# Fitting a minibinder to a VapC toxin

How do you grip a protein surface where oily side chains lie next to charged ones? Covering hydrocarbon usually pays, but covering a charge has a cost unless a partner replaces the lost water. That is the problem posed by our target, a VapC family toxin from a type II toxin-antitoxin system in Acidobacteriota.

The target sequence is: MEKIIVDSSVAVKWFVIETDSIKAKQVLLEYKQGLWEFLAPDLIYAEYGNIIWKKQVFQGFDANDANSAIKDFQNIQFTMTPARSVFKEAFQIAVKYKRTFYDSLYLALSVRENCRFVTAGERFYNSVRADFPNIILLSNWQ

We start from this three-helix, 74-residue minibinder: QSVVYRFLNLLEVAIILIQRRKANGGNDSKAEKLRGAANAVVKEASPVKTNSEKMQKLEKKLIEILEKEIKEDQ

Structure prediction before any mutation:
């Protein structure tokens, strides 16, 4: 199994119909087929839960679908990395590229683990791609 | 099971067909045409409220695309 990092922007597309959900579902199917070990900072659950909560509370997302999205995400086995372990590297990235600390945690982990990081975050991707060849935009996935 | 989840399950069927086309003789052109057609439906579906009549019509559209493609692979 090869290690890859996915962030909450990709994971949401697994269980909510959004642009690039087909590419996101492809990554998930490949994981179910045993191709990938998913890595993430431990924060991914907090981010995902917050995104689904906002969709239900502020954006009219159906409560039963939100509950299913939470349950189905919980069933995915991530290899969790404590944010503390990449904390300084993430801070340096966030300051240099003027992006969030949260997005920068994923990238810092990808550098440490020398593995690909798949994201749907176009602004983050475009800000760092020149210096970080391991970041991949979801729409460009295989 | 909601219309949204039925739709997401149909996307998984589409991806399986795409993988099969790539593996069985490497017809990347047909695989990417199916991906494009399914993406067009997803793009229409993403702003649509769940459990709406419009969402049900988009589900039927995706079913029709997939049924045609399954027949073509037989």
């Amino acid at each position: 199994m090869e290690k890859i990092i996915v962030d909450s922007s990709v994971a949401v597309k697994w269980f909510v119909i959004e642009t690039d959900s087909i590419k996101a579902k492809q990554v998930l199917l490949e994981y179910k087929q045993g191709l990938w070990e998913f890595l993430a900072p431990d924060l991914i659950y907090a981010e995902y839960g917050n995104i689904i909560w906002k969709k239900q509370v502020f954006q009219g997302f159906d409560a039963n679908d939100a509950n299913s999205a939470i349950k189905d995400f919980q069933n995915i086995q991530f290899t969790m990395t404590p944010a503390r372990s990449v904390f300084k590297e993430a801070f340096q990235i966030a300051v240099k590229y003027k992006r969030t600390f949260y997005d920068s945690l994923y990238l810092a982990l990808s550098v440490r683990e020398n593995c690909r990081f798949v994201t749907a975050g176009e602004r983050f991707y475009n800000s760092v791609r020149a210096d970080f060849p391991n970041i991949i935009l979801l729409s460009n996935w295989q | 099971q909601s219309v949204v989840y039925r739709f997401l399950n149909l996307l998984e069927v589409a991806i399986i067909l795409i993988q099969r086309r790539k593996a069985n003789g490497g017809n990347d052109s047909k695989a990417e045409k199916l991906r494009g057609a399914a993406n067009a439906v997803v793009k229409e579906a993403s702003p649509v409220k769940t459990n709406s009549e419009k969402m049900q019509k988009l589900e039927k559209k995706l079913i029709e695309i997939l049924e045609k493609e399954i027949k073509e692979d037989q």

All the structures and binding effects here come from computer prediction, not from experiments. Each variant is built on the best design so far and compared with it. Edited positions always belong to the binder.

## 1. Positions 11 and 38

We begin with L to E at position 11 and A to G at position 38. The leucine rests on target I22, which the alanine only grazes. Computed binding drops sharply, and no reliable bound arrangement emerges. A charge may be unwelcome beside I22, and glycine may loosen the second helix.

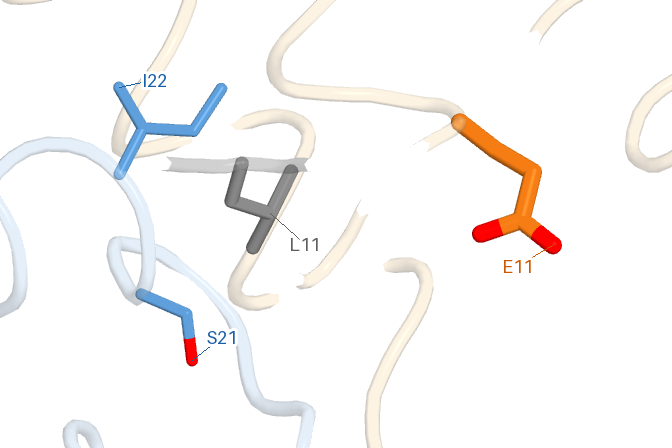
L to E at position 11, overlaid on the earlier pose near target S21 and I22, with the old side chain gray, the new one orange and target residues blue. Here and below, any dashes link polar atoms that lie close in one sampled model; some don't hold up in repeat predictions, and the text doesn't count them.

## 2. Positions 4, 8 and 15

Three edits fall in the first helix: V to E at position 4, L to E at position 8 and I to S at position 15. Between them, the old residues cover target F15, I17, I22, K25, Q26 and L29. This variant is a far poorer predicted binder. It docks differently, and none of the replacements holds a contact, probably because the helix has lost much of its oily face.

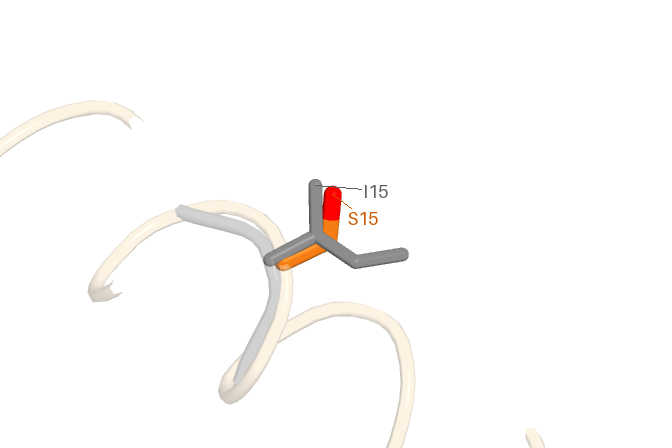
I to S at position 15, with the old binder overlaid on the new pose and no target residue close enough to draw.

## 3. Positions 35 and 45

Next come R to L at position 35 and A to N at position 45. The arginine hydrogen-bonds to target Q26 but lies against the similarly charged K23; the alanine brushes target I17. The variant underperforms badly in silico. Leucine merely skims target I22, and asparagine adds nothing at I17. Relieving the repulsion may not make up for the lost contacts.

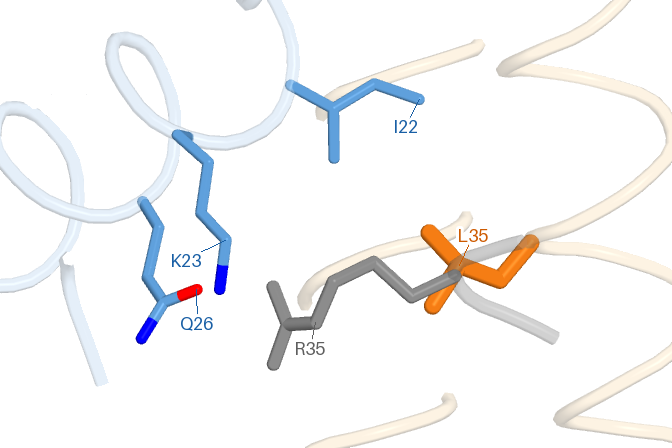
R to L at position 35, near target I22, K23 and Q26.

## 4. Positions 16 and 38

Now take I to V at position 16 and A to N at position 38, which lightly touch target L29 and I22, respectively. We get a much poorer predicted binder, with no trustworthy pose. Such faint contacts hardly explain it, though both replacements are weaker helix formers.

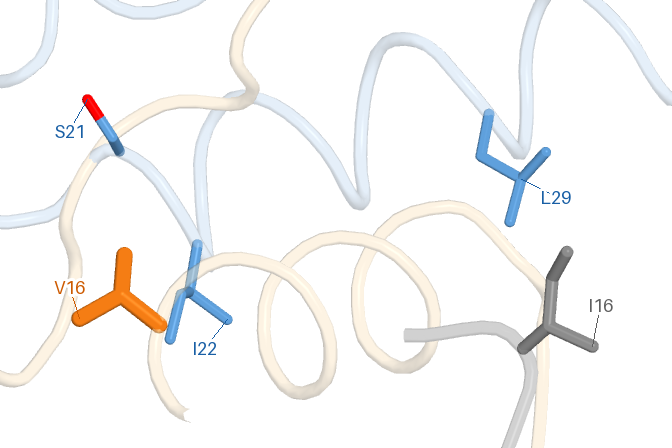
I to V at position 16, overlaid on the earlier pose near target S21, I22 and L29.

## 5. Positions 19 and 46

Here we have Q to S at position 19, which hydrogen-bonds to target Q33, and S to A at position 46, which sits against target E18. Computed binding is essentially unchanged, so the starting design stays. The hydrogen bond disappears, while alanine still meets E18. That bond may be dispensable, or offset by new packing elsewhere.

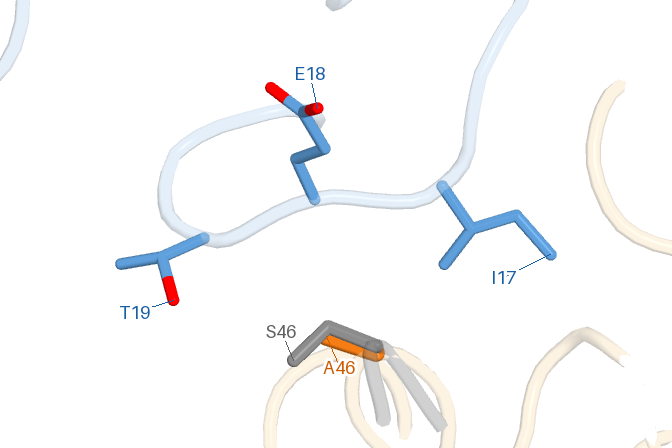
S to A at position 46, near target I17, E18 and T19.

## 6. Positions 5 and 35

Consider Y to R at position 5 and R to H at position 35. The tyrosine leans on target S68 and hydrogen-bonds to the backbone of A69; the arginine touches target K23 and Q26. The variant is a better predicted binder, and we carry both edits forward. Binder R5 keeps S68 and forms a salt bridge with target D72. The mostly neutral histidine lies against target I22 and K23. Both edits plausibly improve the charge match, so neither gets sole credit.

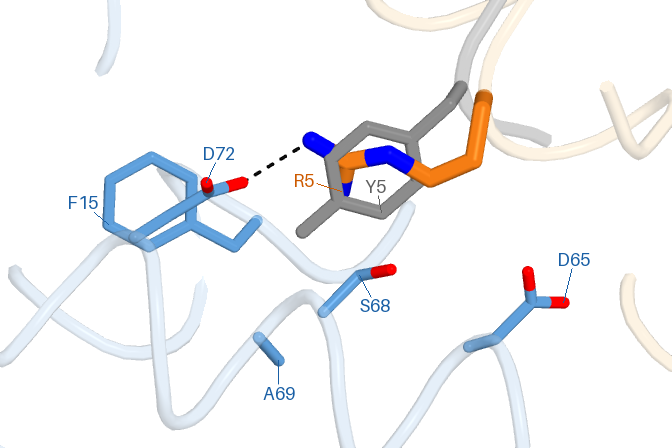
Y to R at position 5, near target S68, A69 and D72.

## 7. Positions 2 and 45

The edits are S to E at position 2, which hydrogen-bonds to target D65, and A to V at position 45, which barely reaches target I17. Computed binding goes down steeply. Valine now presses on I17, but glutamate finds no partner. D65 may repel it, or valine may crowd its neighbors.

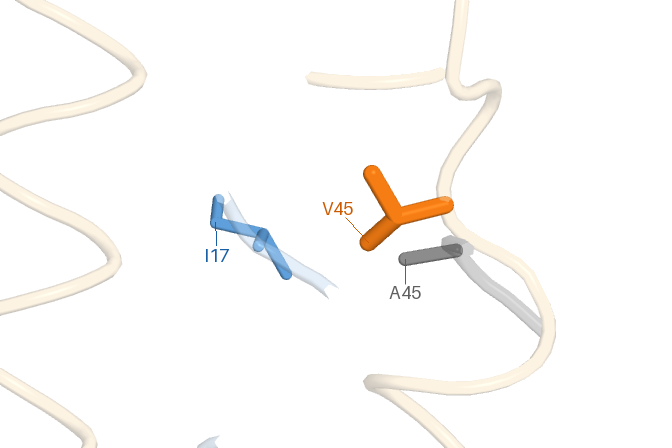
A to V at position 45, beside target I17.

## 8. Positions 15 and 39

This variant has I to N at position 15 and N to F at position 39. Both old residues touch target I22, and the isoleucine also reaches K25, Q26 and L29. It is expected to be a much weaker binder. The pose changes, and neither new residue stays in contact. As in variant 2, a polar position 15 accompanies different docking, suggesting that it is a hydrophobic anchor.

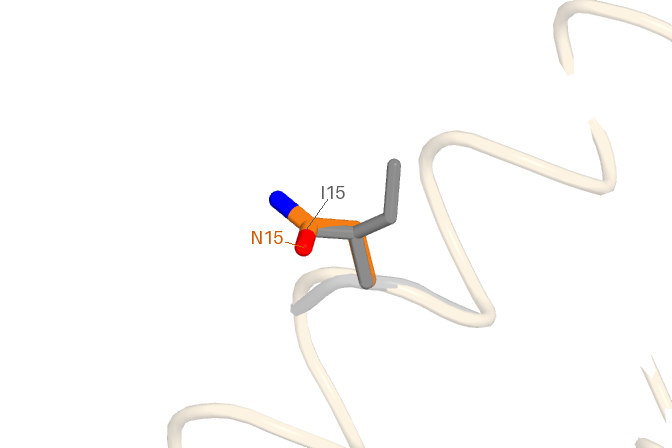
I to N at position 15, with the old binder overlaid on the new pose and no target residue within drawing range.

## 9. Positions 5 and 38

Now for R to E at position 5, the partner of target S68 and D72, and A to S at position 38, at the fringe of target I22. The result is a far poorer predicted binder. Glutamate hydrogen-bonds to S68, but the salt bridge is gone. Charge reversal near acidic D72 is a likely cause, although serine, still just touching I22, could contribute.

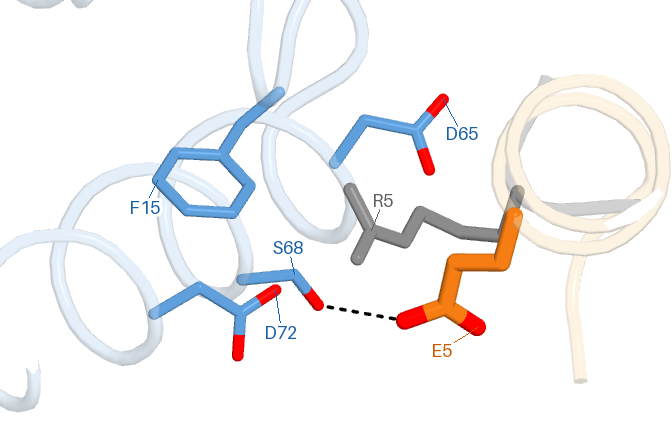
R to E at position 5, near target D65, S68 and D72.

## 10. Positions 12 and 19

We try E to Y at position 12, in loose contact with target K25, L29 and K32, and Q to D at position 19, bonded to target Q33. Computed binding holds about level, and neither edit is kept. Tyrosine lies across K25 and L29 and hydrogen-bonds to K32, while aspartate lets go of Q33. Gains and losses may cancel.

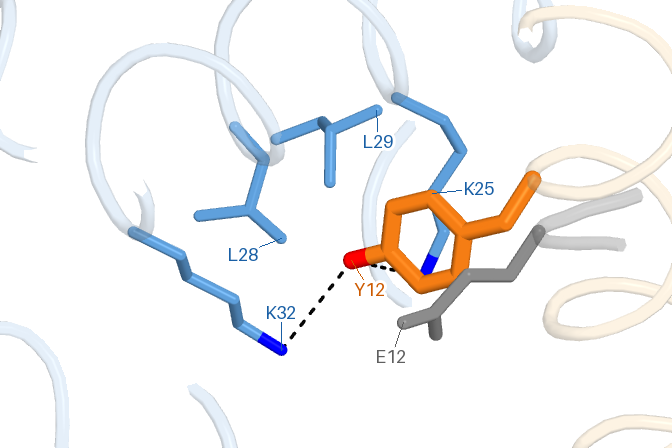
E to Y at position 12, near target K25, L29 and K32.

## 11. Positions 31 and 46

This time it is A to I at position 31, which has no lasting target contact, and S to A at position 46, against target E18. The variant outperforms the best design so far in silico and replaces it. Isoleucine stays off the target, and alanine keeps E18. Elsewhere, binder L11, E12 and M55 pick up target S21, L29 and I17, respectively. The effect looks indirect, perhaps through a steadier second helix.

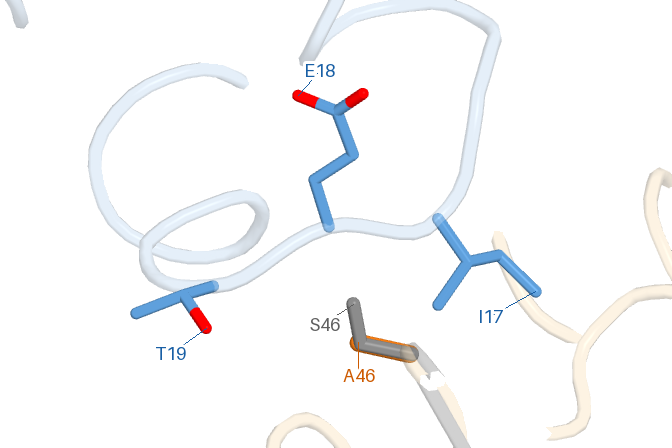
S to A at position 46, beside target I17, E18 and T19.

## 12. Positions 5, 35 and 46

Here are R to K at position 5, H to V at position 35 and A to Y at position 46. The old residues meet target S68 and D72, I22 and K23, and E18, respectively. Computed binding falls a long way. Lysine keeps the salt bridge but loses S68, valine scarcely reaches I22, and tyrosine stays on E18. Evidently, matching the charge at position 5 is not enough.

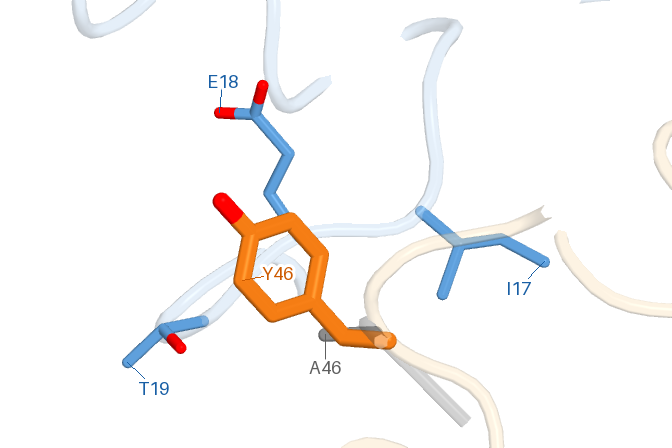
A to Y at position 46, near target I17, E18 and T19.

## 13. Positions 12 and 46

Now we pair E to Q at position 12, resting on target L29, with A to Y at position 46, resting on target E18. We again expect a much weaker binder. Glutamine shifts to target K25, tyrosine meets E18, and binder H35 and N39 leave target I22. Two large losses share this tyrosine, so its bulk is a suspect, though it is never tested alone.

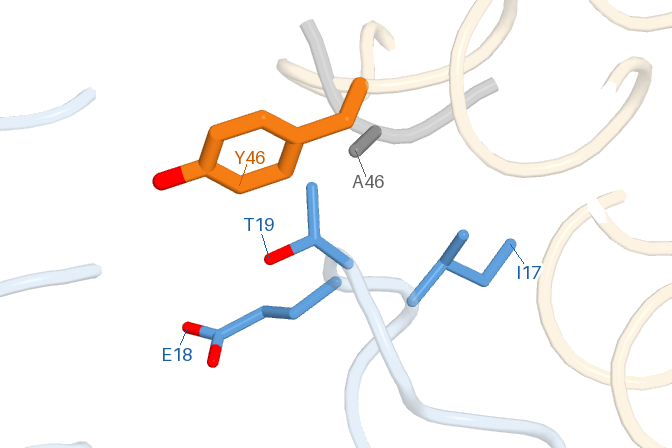
A to Y at position 46, alongside target I17, E18 and T19.

## 14. Positions 19, 23 and 59

The edits are Q to S at position 19, A to S at position 23 and E to A at position 59. Only the glutamine holds the target, at Q33. This variant underperforms by a wide margin in silico. None of the new residues makes a steady contact. Since variant 5 tolerates the same serine at position 19, the other edits may disturb the binder itself; the contacts leave that unresolved.

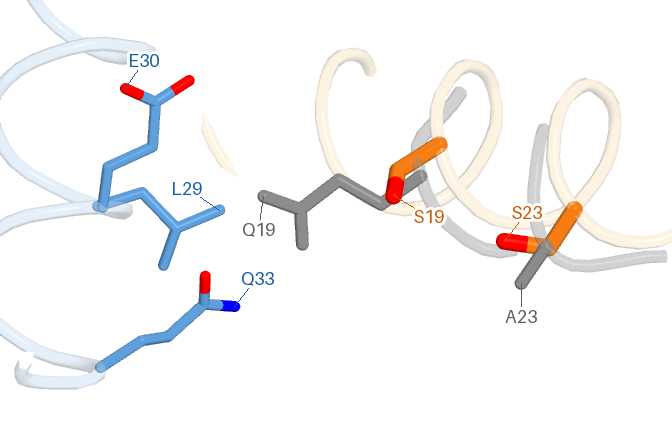
Q to S at position 19 and A to S at position 23, near target L29, E30 and Q33.

## 15. Positions 11 and 42

Take L to S at position 11, which lies on target S21 and K25, and V to H at position 42, which skims target I17, E18 and S21. Computed binding goes down heavily. Histidine settles on target I22, but serine hardly reaches it. Together with variant 1, this suggests that position 11 needs a sizable nonpolar side chain.

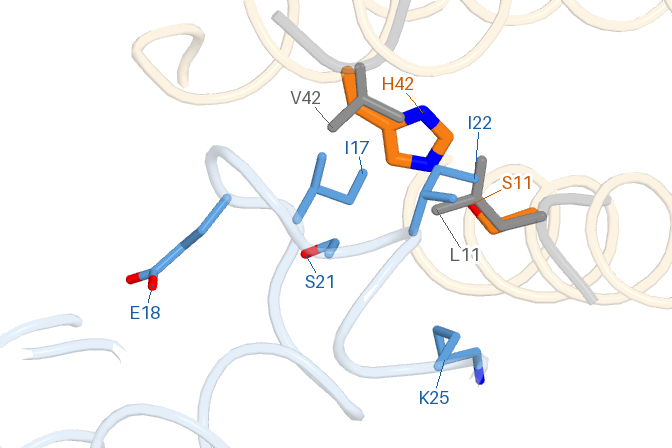
V to H at position 42 and L to S at position 11, near target I17, S21, I22 and K25.

## 16. Positions 8 and 46

Next are L to F at position 8, nestled against target F15 and I17, and A to S at position 46, on target E18. This is a poorer predicted binder. The ring spreads over target W14, F15, V16, I17 and S21, yet binder L11 loses target S21 and K25. The ring may displace its neighbor, and the serine, still on E18, undoes an edit from variant 11.

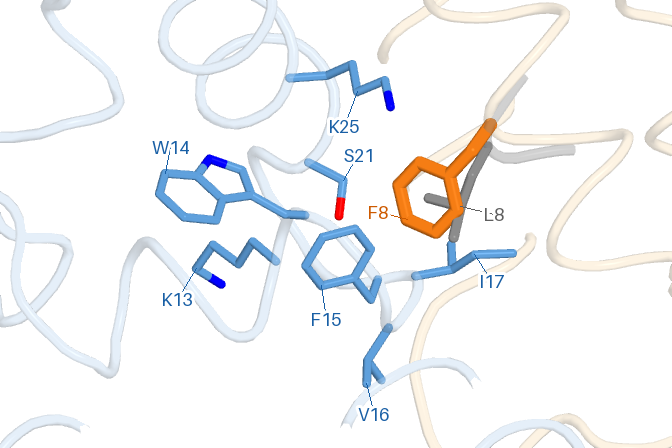
L to F at position 8, near target W14, F15, V16, I17 and S21.

## 17. Positions 7 and 39

We turn to F to L at position 7, on target I17, and N to D at position 39, on target I22. The variant is expected to be a weaker binder. Leucine keeps I17, but aspartate ends up close to target D20. Repulsion between the two acids is a plausible cost.

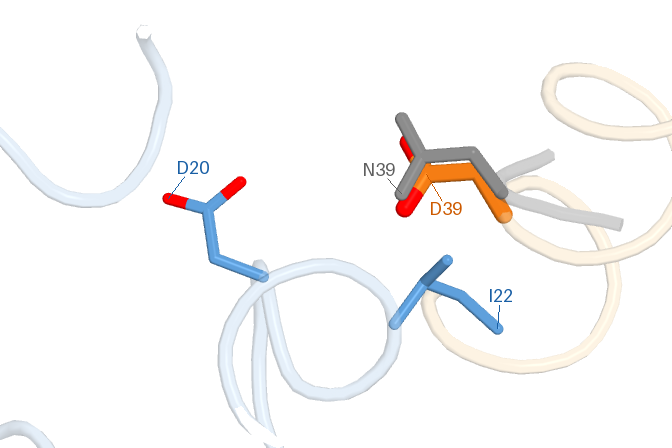
N to D at position 39, near target D20 and I22.

## 18. Positions 12, 15 and 26

This variant combines E to D at position 12, I to V at position 15 and G to S at position 26. The glutamate touches target L29, the isoleucine spans target I22, K25, Q26 and L29, and the glycine sits in a loop with no steady contact. Computed binding goes up, and all three edits are kept. Aspartate forms a salt bridge with K25, valine retains the isoleucine's partners, and serine stays off the target. The new charge pair may help, but its share cannot be separated.

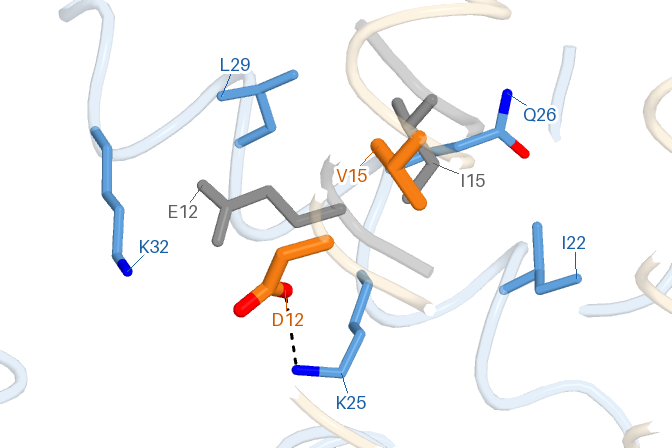
I to V at position 15 and E to D at position 12, near target I22, K25, Q26, L29 and K32.

## What this target wants

Variant 18, which also inherits the edits of variants 6 and 11, is the best overall. It has a confidently modelled interface and is a far better predicted binder than the start.

Its sequence is: QSVVRRFLNLLDVAVILIQRRKANGSNDSKIEKLHGAANAVVKEAAPVKTNSEKMQKLEKKLIEILEKEIKEDQ

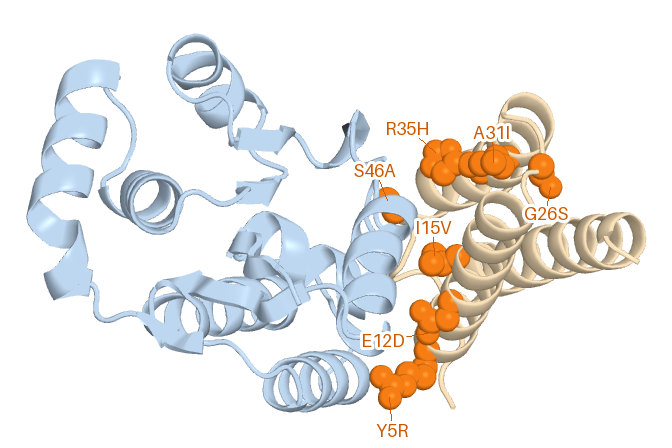
The final complex, with the target pale blue, the binder pale orange and side chains that differ from the start as orange spheres.

The predictions favor a nonpolar stripe along the binder's first helix: V4, F7 and L8 over target I17, and L11 and V15 over target I22 and the stem of K25. Position 15 accepts isoleucine or valine. Around that stripe they favor matched polar partners, with binder S2 at target D65, R5 at D72 and D12 at K25. The bond from binder Q19 to target Q33 appears less important.

On the second helix, the favored choices are histidine at position 35 against target I22 and K23, valine at 42 against I22, and small alanines at 38, 45 and 46. Binder K49, in the following loop, adds packing and a hydrogen bond to the backbone of target I17.

Because the edits come in groups, the warnings are inferences too. The predictions disfavor polar residues in the stripe, acids facing target D20, D65 or D72, and aromatic bulk at binder positions 8 and 46, even when a ring touches more of the target.